Q: The target is a DUF3263 domain-containing protein: MRRCHVDGAREPTSPGSGETPQLAERDTAILAFEGRWWRSPGAKEEAIRLEFSLSAARYYQLLAVLIDSPLALAYDPMLVKRLQRMREARAVARAGRSLTLRD

The starting nanobody, numbered sequentially, is: EVQLVESGGGLVQAGGSLRLSCAASGFTVSSLFMDWYRQAPGKQRVVVASIDTDGSTWYSNSVKGRFTISRDNAKNTVYLQMNSLKPEDTAVYYCAALDLGGGGGSLEYWGQGTQVTVSS

Backbone model:
Amino acid sequence: MRRCHVDGAREPTSPGSGETPQLAERDTAILAFEGRWWRSPGAKEEAIRLEFSLSAARYYQLLAVLIDSPLALAYDPMLVKRLQRMREARAVARAGRSLTLRD
Amino acid sequence: EVQLVESGGGLVQAGGSLRLSCAASGFTVSSLFMDWYRQAPGKQRVVVASIDTDGSTWYSNSVKGRFTISRDNAKNTVYLQMNSLKPEDTAVYYCAALDLGGGGGSLEYWGQGTQVTVSS
């Protein structure tokens, strides 16, 4: 488990209650959730409801912001790059749906 | 048709090594995202390693530094080199190919899985 620490050289620590400029616990859970396999879109959406208490629409809105977050990139650069590449490829496929050119 | 066939699983002692192979047919392994997933008893199937079309790799924190994904384009095969194996690595390992830009067909292709058992 990752500690949310940011110091002047590495990870500065916030005073008082221990808040830091780190990914929220929900954000790290969302990233971990994206590494899991789902049998169907419906199964994933049900799990989103149960684990996050979010609608699918709200979940994907949060994920879209998270994928572009500098904190998420710093947390797990390879995972975030994988998710960005998947989003880009999916968007290109949607735009070219009447064309079958996907190489 | 697209096919993925895993091999190389087996029983190994903790601290040992195995190399899994995923032989692909019906597509070129460098043209799709290639993943290794695993499913331990009673747990969900999760991705542990990925190799992108440009050769960039990703690893889950649980295997980073111990596992290496690679591919051999001449043999059209993806590998998972597993070193420093632990009992918690015991799982069925699956090779998957993701066709993220396919026109209306299936976007995921899966192998049958290969069992890896790590004894203490």

A: All structures and binding effects here come from computational prediction, not laboratory measurement.

Q: How do D54Y, S56T and W58F affect the binder's affinity?

A: Predicted affinity increases, and this mutant becomes the parent sequence. Trp58 hydrogen-bonds to target Asp76 and lies against Met78 and Leu79; in a shifted pose, Phe58 spans target Met78, Lys81, Arg82 and Arg85. Tyr54 replaces a salt bridge to target Arg85 with packing, and Thr56 makes no lasting contact. The smaller ring at 58 may suit the hydrocarbon stems of those basic side chains, though no mutation is isolated.

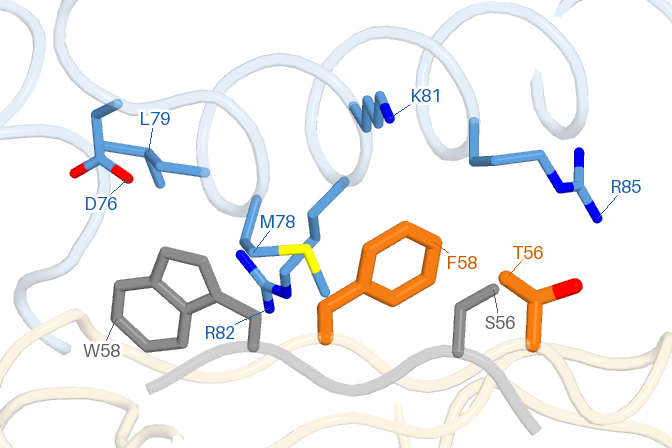
W58F and S56T near target Asp76, Met78, Lys81, Arg82 and Arg85, with old side chains gray, new ones orange and target residues blue. Only one of the repeated predictions is pictured each time, with dashes for its possible hydrogen bonds; some don't hold up in repeat predictions, and the text doesn't count them.

Q: True or false: relative to the parent sequence, F27W, Y54D and T57L would favor binding.

A: False; they are predicted to disfavor it strongly. In the parent sequence, Tyr54 rests on target Arg85, Thr57 grazes target Met78 and Phe27 has no stable contact. The mutant cannot be placed reliably, leaving the cause unclear.

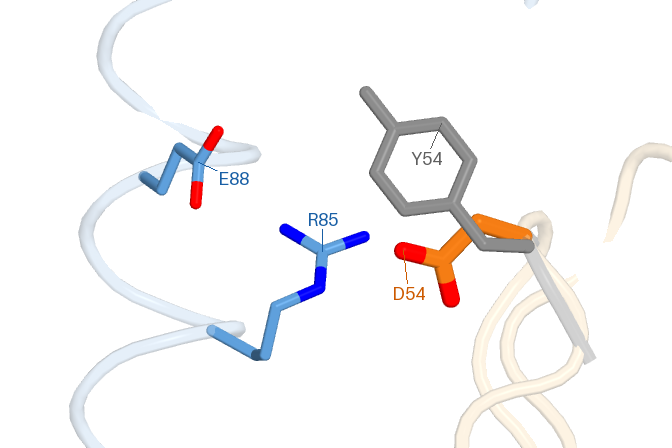
Y54D overlaid on the parent pose, near target Arg85 and Glu88.

Q: Is the L32Y, Y54D, F58Y, G105S mutant worth synthesizing for tighter binding?

A: No, it is predicted to bind worse. Tyr58 keeps its partners and Tyr32 has none, while Asp54 and Ser105 only brush target Arg85 and Arg90, respectively. The pose shifts: binder Val47 gains target Met78, but binder Phe33 and Leu100 lose target Ala89 and Met86, perhaps a poor trade.

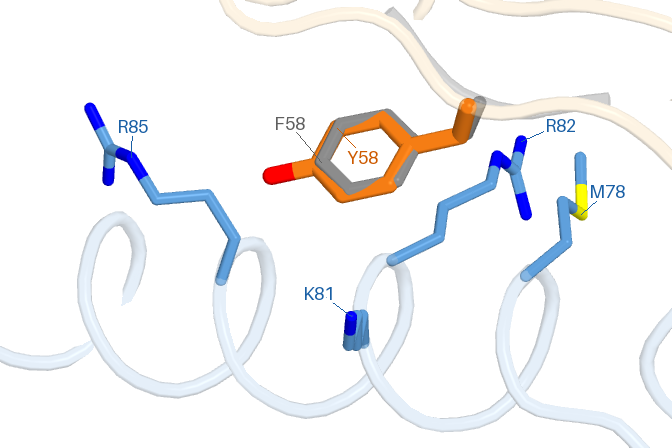
F58Y beside target Met78, Lys81, Arg82 and Arg85.

Q: What do F27A, Y54S, L98W and D99I do to affinity?

A: Modelled affinity decreases. Ser54 hardly reaches target Arg85, and positions 27 and 99 remain unengaged. Trp98 still meets target Met86, but its bulk may displace binder Leu100, which loses target Met86 and Arg90.

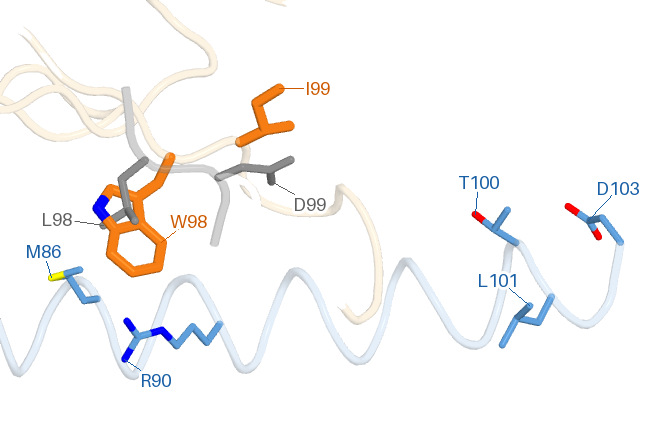
L98W and D99I near target Met86 and Arg90.

Q: True or false: F33L with G101V would favor binding.

A: False; predicted binding is far worse, with no dependable pose. Gly101 only skims target Ala93, whereas Phe33 covers target Arg85, Met86 and Ala89, a patch leucine may be unable to span.

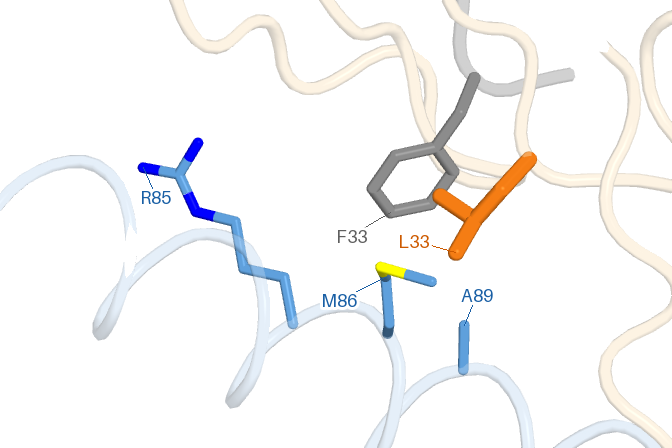
F33L beside target Arg85, Met86 and Ala89.

Q: Is the S50N, F58Y, G104S mutant worth making?

A: No, expect weaker binding. Asn50 touches target Arg82 without serine's hydrogen bond, the ring at 58 retains only target Met78, and position 104 loses a faint contact with target Arg90. The larger asparagine may disturb the fit around Arg82.

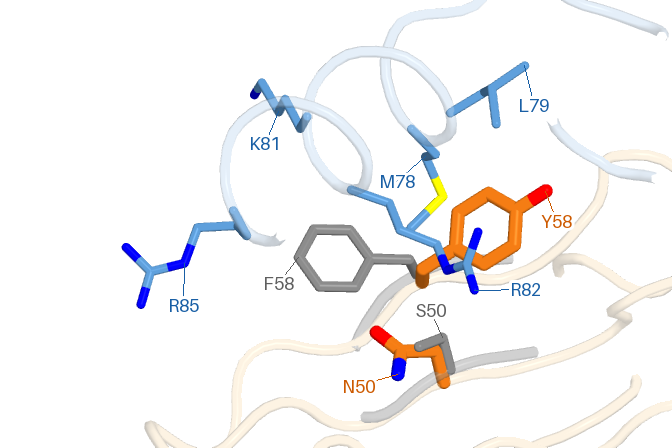
F58Y and S50N near target Met78, Lys81, Arg82 and Arg85.

Q: Evaluate the effect of G26F and G105D on affinity.

A: No discernible effect is predicted, so the parent sequence stays. Neither position holds a target contact before or after.

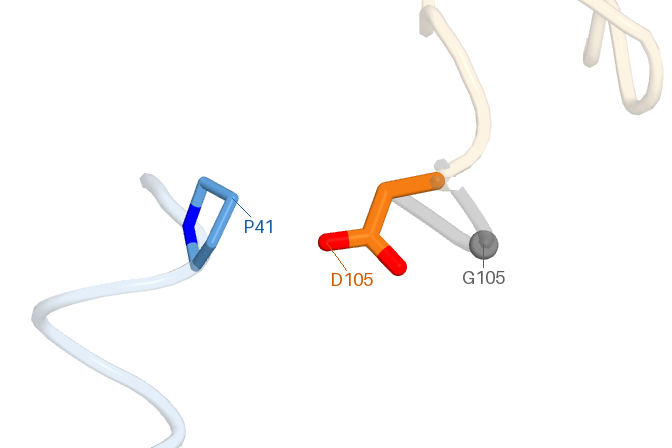
G105D near target Pro41, with the parent overlaid on the mutant's pose.

Q: True or false: G103Y with L107S would favor binding.

A: True, by prediction, and both join the parent sequence. Neither position steadily touches the target in either form, so contacts don't explain the gain.

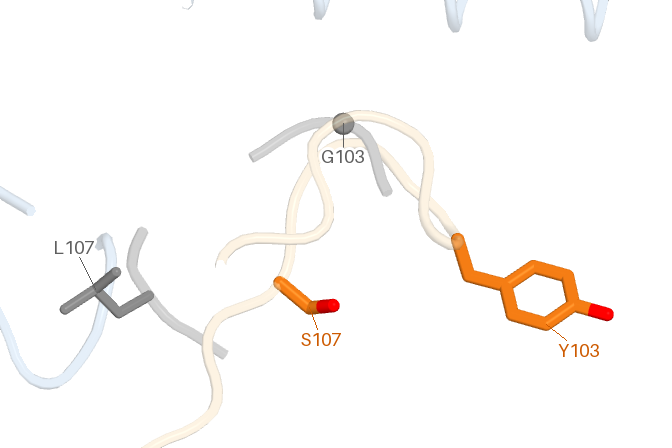
L107S and G103Y, with the parent overlaid on the mutant's pose and no target residue close enough to draw.

Q: Would the Y54E, Y59W, G101T, G105S mutant merit synthesis?

A: Likely yes; predicted binding improves, making this the parent sequence. Glu54 trades packing for a salt bridge with target Arg85, and Trp59 settles against target Met78, which Tyr59 only grazes. Thr101 adds target Ala93 while keeping a backbone hydrogen bond to target Arg97; Ser105 stays free. Binder Asn61 and Gly102 gain hydrogen bonds to target Tyr75 and Arg97, respectively. Charge pairing and fuller packing may both contribute.

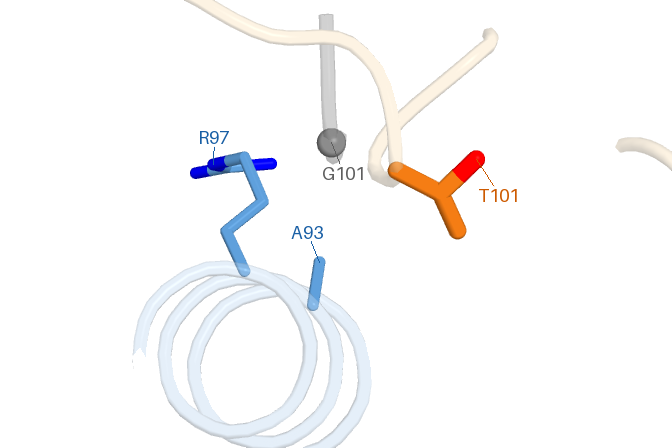
G101T beside target Ala93 and Arg97.

Q: How does affinity respond to F58Y and E108D?

A: Computed affinity increases, and the parent sequence takes both. Tyr58 keeps the ring's contacts with target Lys81, Arg82 and Arg85, while Asp108 loses glutamate's hydrogen bond to target Trp37. That leaves the gain unexplained, but suggests F58Y need not be to blame in the earlier mutants.

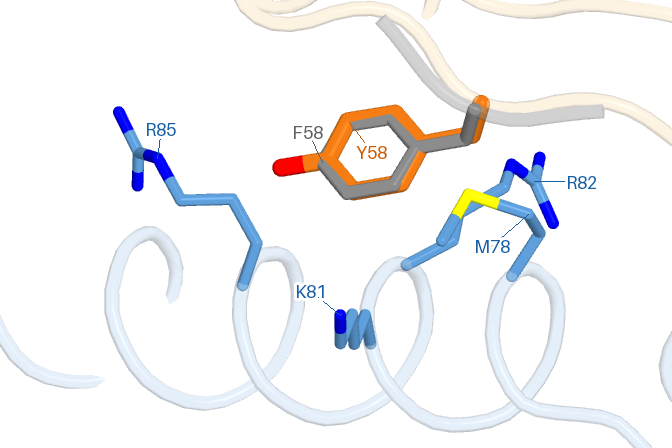
F58Y among target Met78, Lys81, Arg82 and Arg85.

Q: True or false: S50V with Y103Q would favor binding.

A: False; modelled binding falls sharply, and the pose is uncertain. Valine lacks the hydroxyl that Ser50 offers target Arg82, a plausible cause, since Tyr103 only brushes target Pro41.

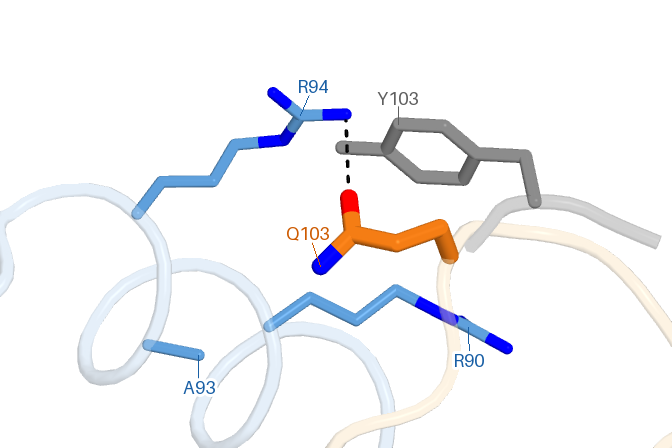
Y103Q near target Arg90, Ala93 and Arg94.

Q: Should I make the D52S, G102S mutant for tighter binding?

A: No, it is predicted to bind far worse. Asp52 nestles against target Arg85 and forms a salt bridge, whereas neutral Ser52 scarcely touches it. Binder Thr53 also loses its hydrogen bond to that arginine, and binder Phe33 loses target Ala89. Position 102 has no lasting contact either way, so the missing charge seems the likelier cause.

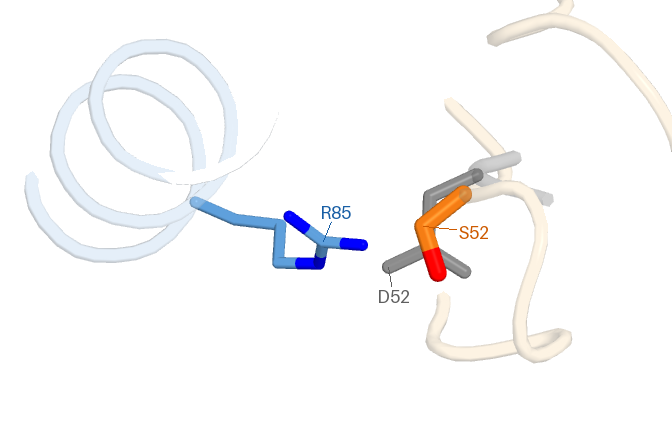
D52S beside target Arg85.

Q: Evaluate the effect of D35W, W59H, D99N and T101Y.

A: Predicted affinity drops greatly, and no reliable pose emerges. Asp99 has no steady partner, but Trp59 and Thr101 rest on target Met78 and Ala93, and Asp35 pairs with target Arg82. Replacing that salt bridge with a bulky neutral ring may be especially costly.

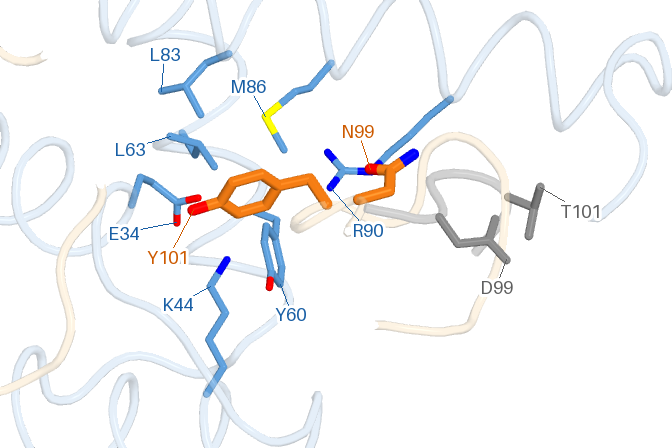
T101Y and D99N overlaid on the parent pose, with target residues including Leu83, Met86 and Arg90.

Q: True or false: E54D, T57I, W59Y and T101A would favor binding.

A: False; a large loss is predicted. Positions 54 and 57 lose marginal contacts, and the smaller Tyr59 and Ala101 keep little hold on target Met78 and Ala93. Binder Phe33 loses target Arg85 and Ala89, although binder Leu100 picks up the latter. Thinner packing overall may be responsible.

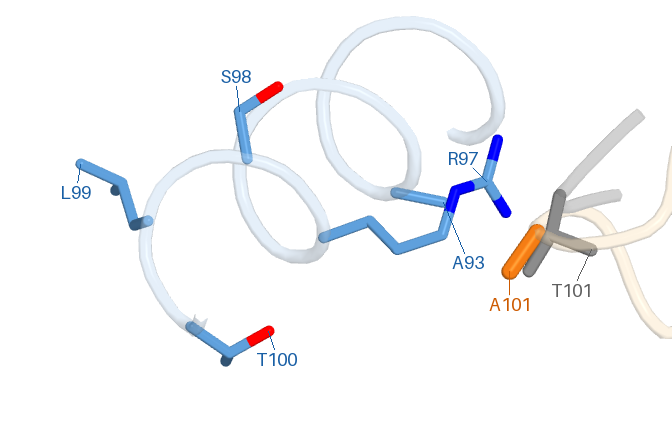
T101A near target Ala93 and Arg97.

Q: Is the L32Q, S105L mutant worth synthesizing?

A: No, it is expected to bind worse. Position 32 remains unengaged, and 105 merely moves a glancing contact from target Pro41 to Arg39, which offers little explanation.

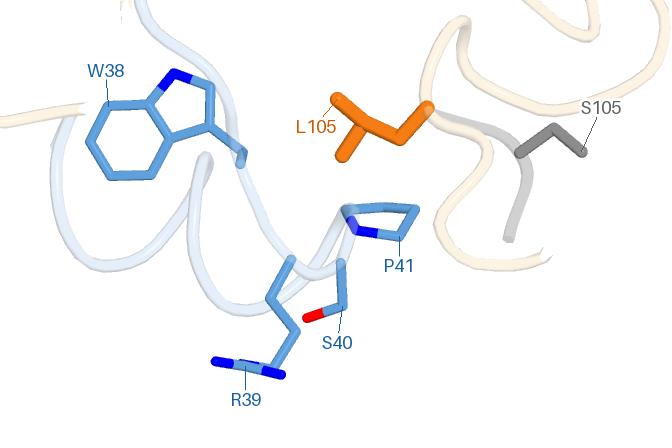
S105L near target Arg39 and Pro41, with the parent overlaid on the mutant's pose.

Q: What effect do F27M, D52H, D99F and Y103W have?

A: Computed affinity decreases steeply, without a trustworthy pose. Of the replaced residues, only Asp52 engages the target substantially. Histidine cannot reproduce its salt bridge to target Arg85, consistent with the D52S mutant.

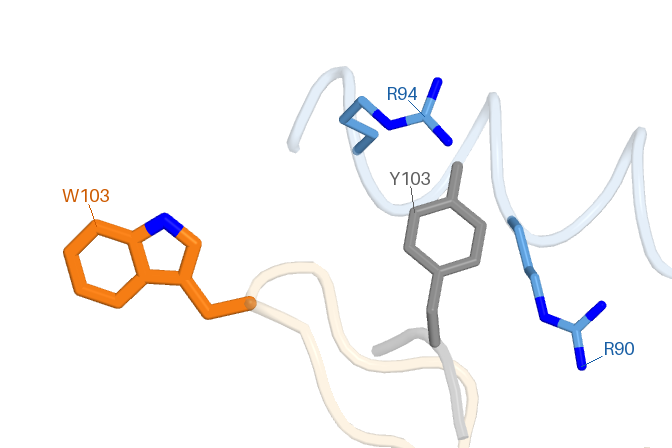
Y103W overlaid on the parent pose, near target Arg90 and Arg94.

Q: True or false: F33L, T57I and L100R would favor binding.

A: False; predicted binding is much weaker. Leu33 gives up phenylalanine's patch and only grazes target Arg82. Arg100 loses leucine's packing against target Met86 and Arg90, and its charge may be unwelcome on this basic helix. Binder Thr53 loses its hydrogen bond to target Arg85, while position 57 still skims target Met78.

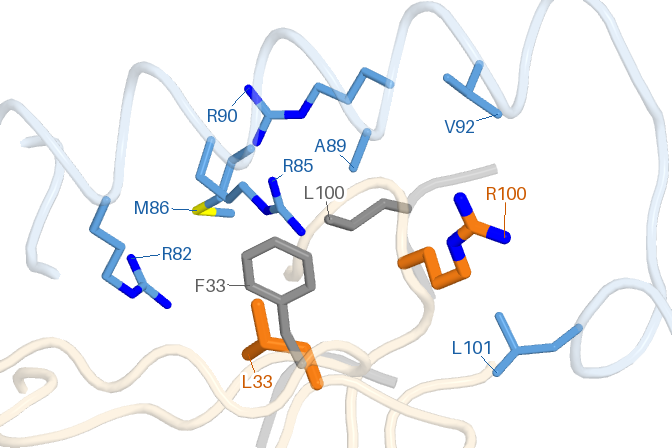
L100R and F33L near target Arg82, Arg85, Met86, Ala89 and Arg90.

Q: Is the T57F, G104L mutant worth making?

A: No, modelled binding weakens. Position 57 still just brushes target Met78 and 104 remains free, so the contacts reveal no cause.

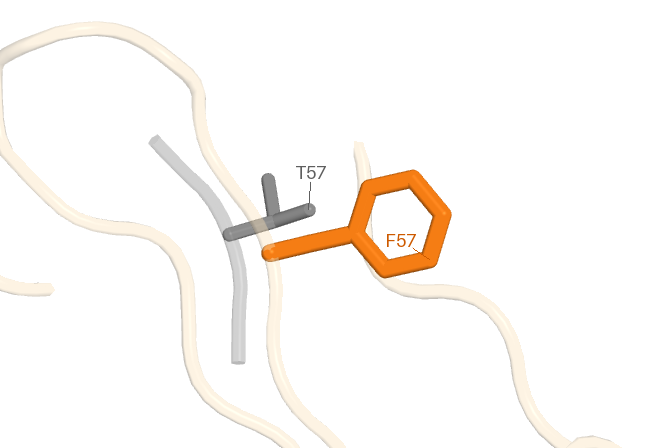
T57F, with no target residue close enough to draw.

Q: How do D35S, S50I, E54Y and D99G affect affinity?

A: Predicted affinity falls greatly, and the binder has no convincing placement. Glu54 and Asp99 offer little or no contact in the parent sequence, so the likelier cause is removing both Asp35's salt bridge and Ser50's hydrogen bond to target Arg82.

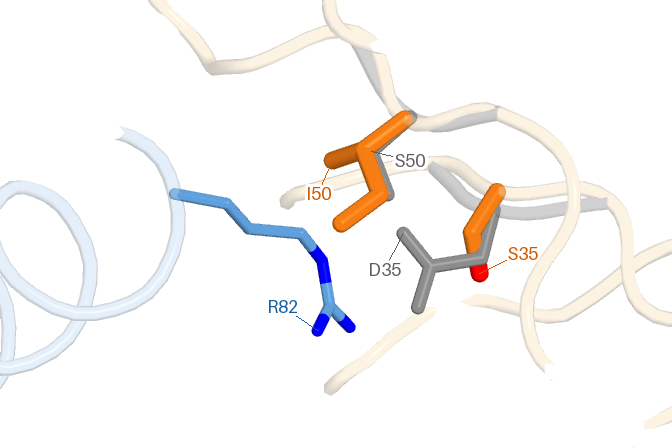
S50I and D35S overlaid on the parent pose, beside target Arg82.

Q: Which design is best overall?

A: The one carrying D54E, S56T, W58Y, Y59W, G101T, G103Y, G105S, L107S and E108D. It has a confidently modelled interface and is predicted to bind far better than the start.

Its sequence is: EVQLVESGGGLVQAGGSLRLSCAASGFTVSSLFMDWYRQAPGKQRVVVASIDTEGTTYWSNSVKGRFTISRDNAKNTVYLQMNSLKPEDTAVYYCAALDLTGYGSSSDYWGQGTQVTVSS

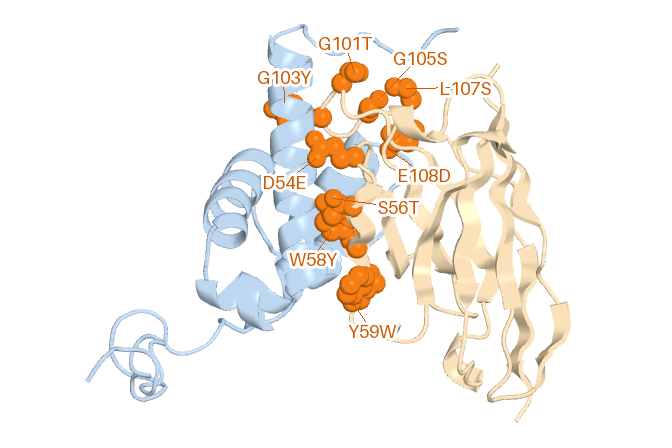
The final complex, target pale blue and binder pale orange, with side chains that differ from the start as orange spheres.

Q: What does this target want from a binder?

A: The predictions favor acidic and small hydroxyl-bearing partners for its helical arginines: binder Asp35 and Ser50 for target Arg82, and binder Asp52 and Thr53 for target Arg85. Around these, they favor broad packing by the binder's aromatic Phe33, Tyr58 and Trp59, with Leu100 and Thr101 extending coverage of the target helix from Met78 to Ala93. The binder's framework holds target Gly35 to Trp37 through backbone hydrogen bonds from Arg45 and Val47 and packing by Tyr37 and Trp110, though no mutant probes these.

Because mutations come in groups, individual preferences are inferences. Still, the predictions argue against removing the acids at 35 and 52, enlarging Ser50, shrinking the rings at 33 and 59, or placing a positive charge at 100.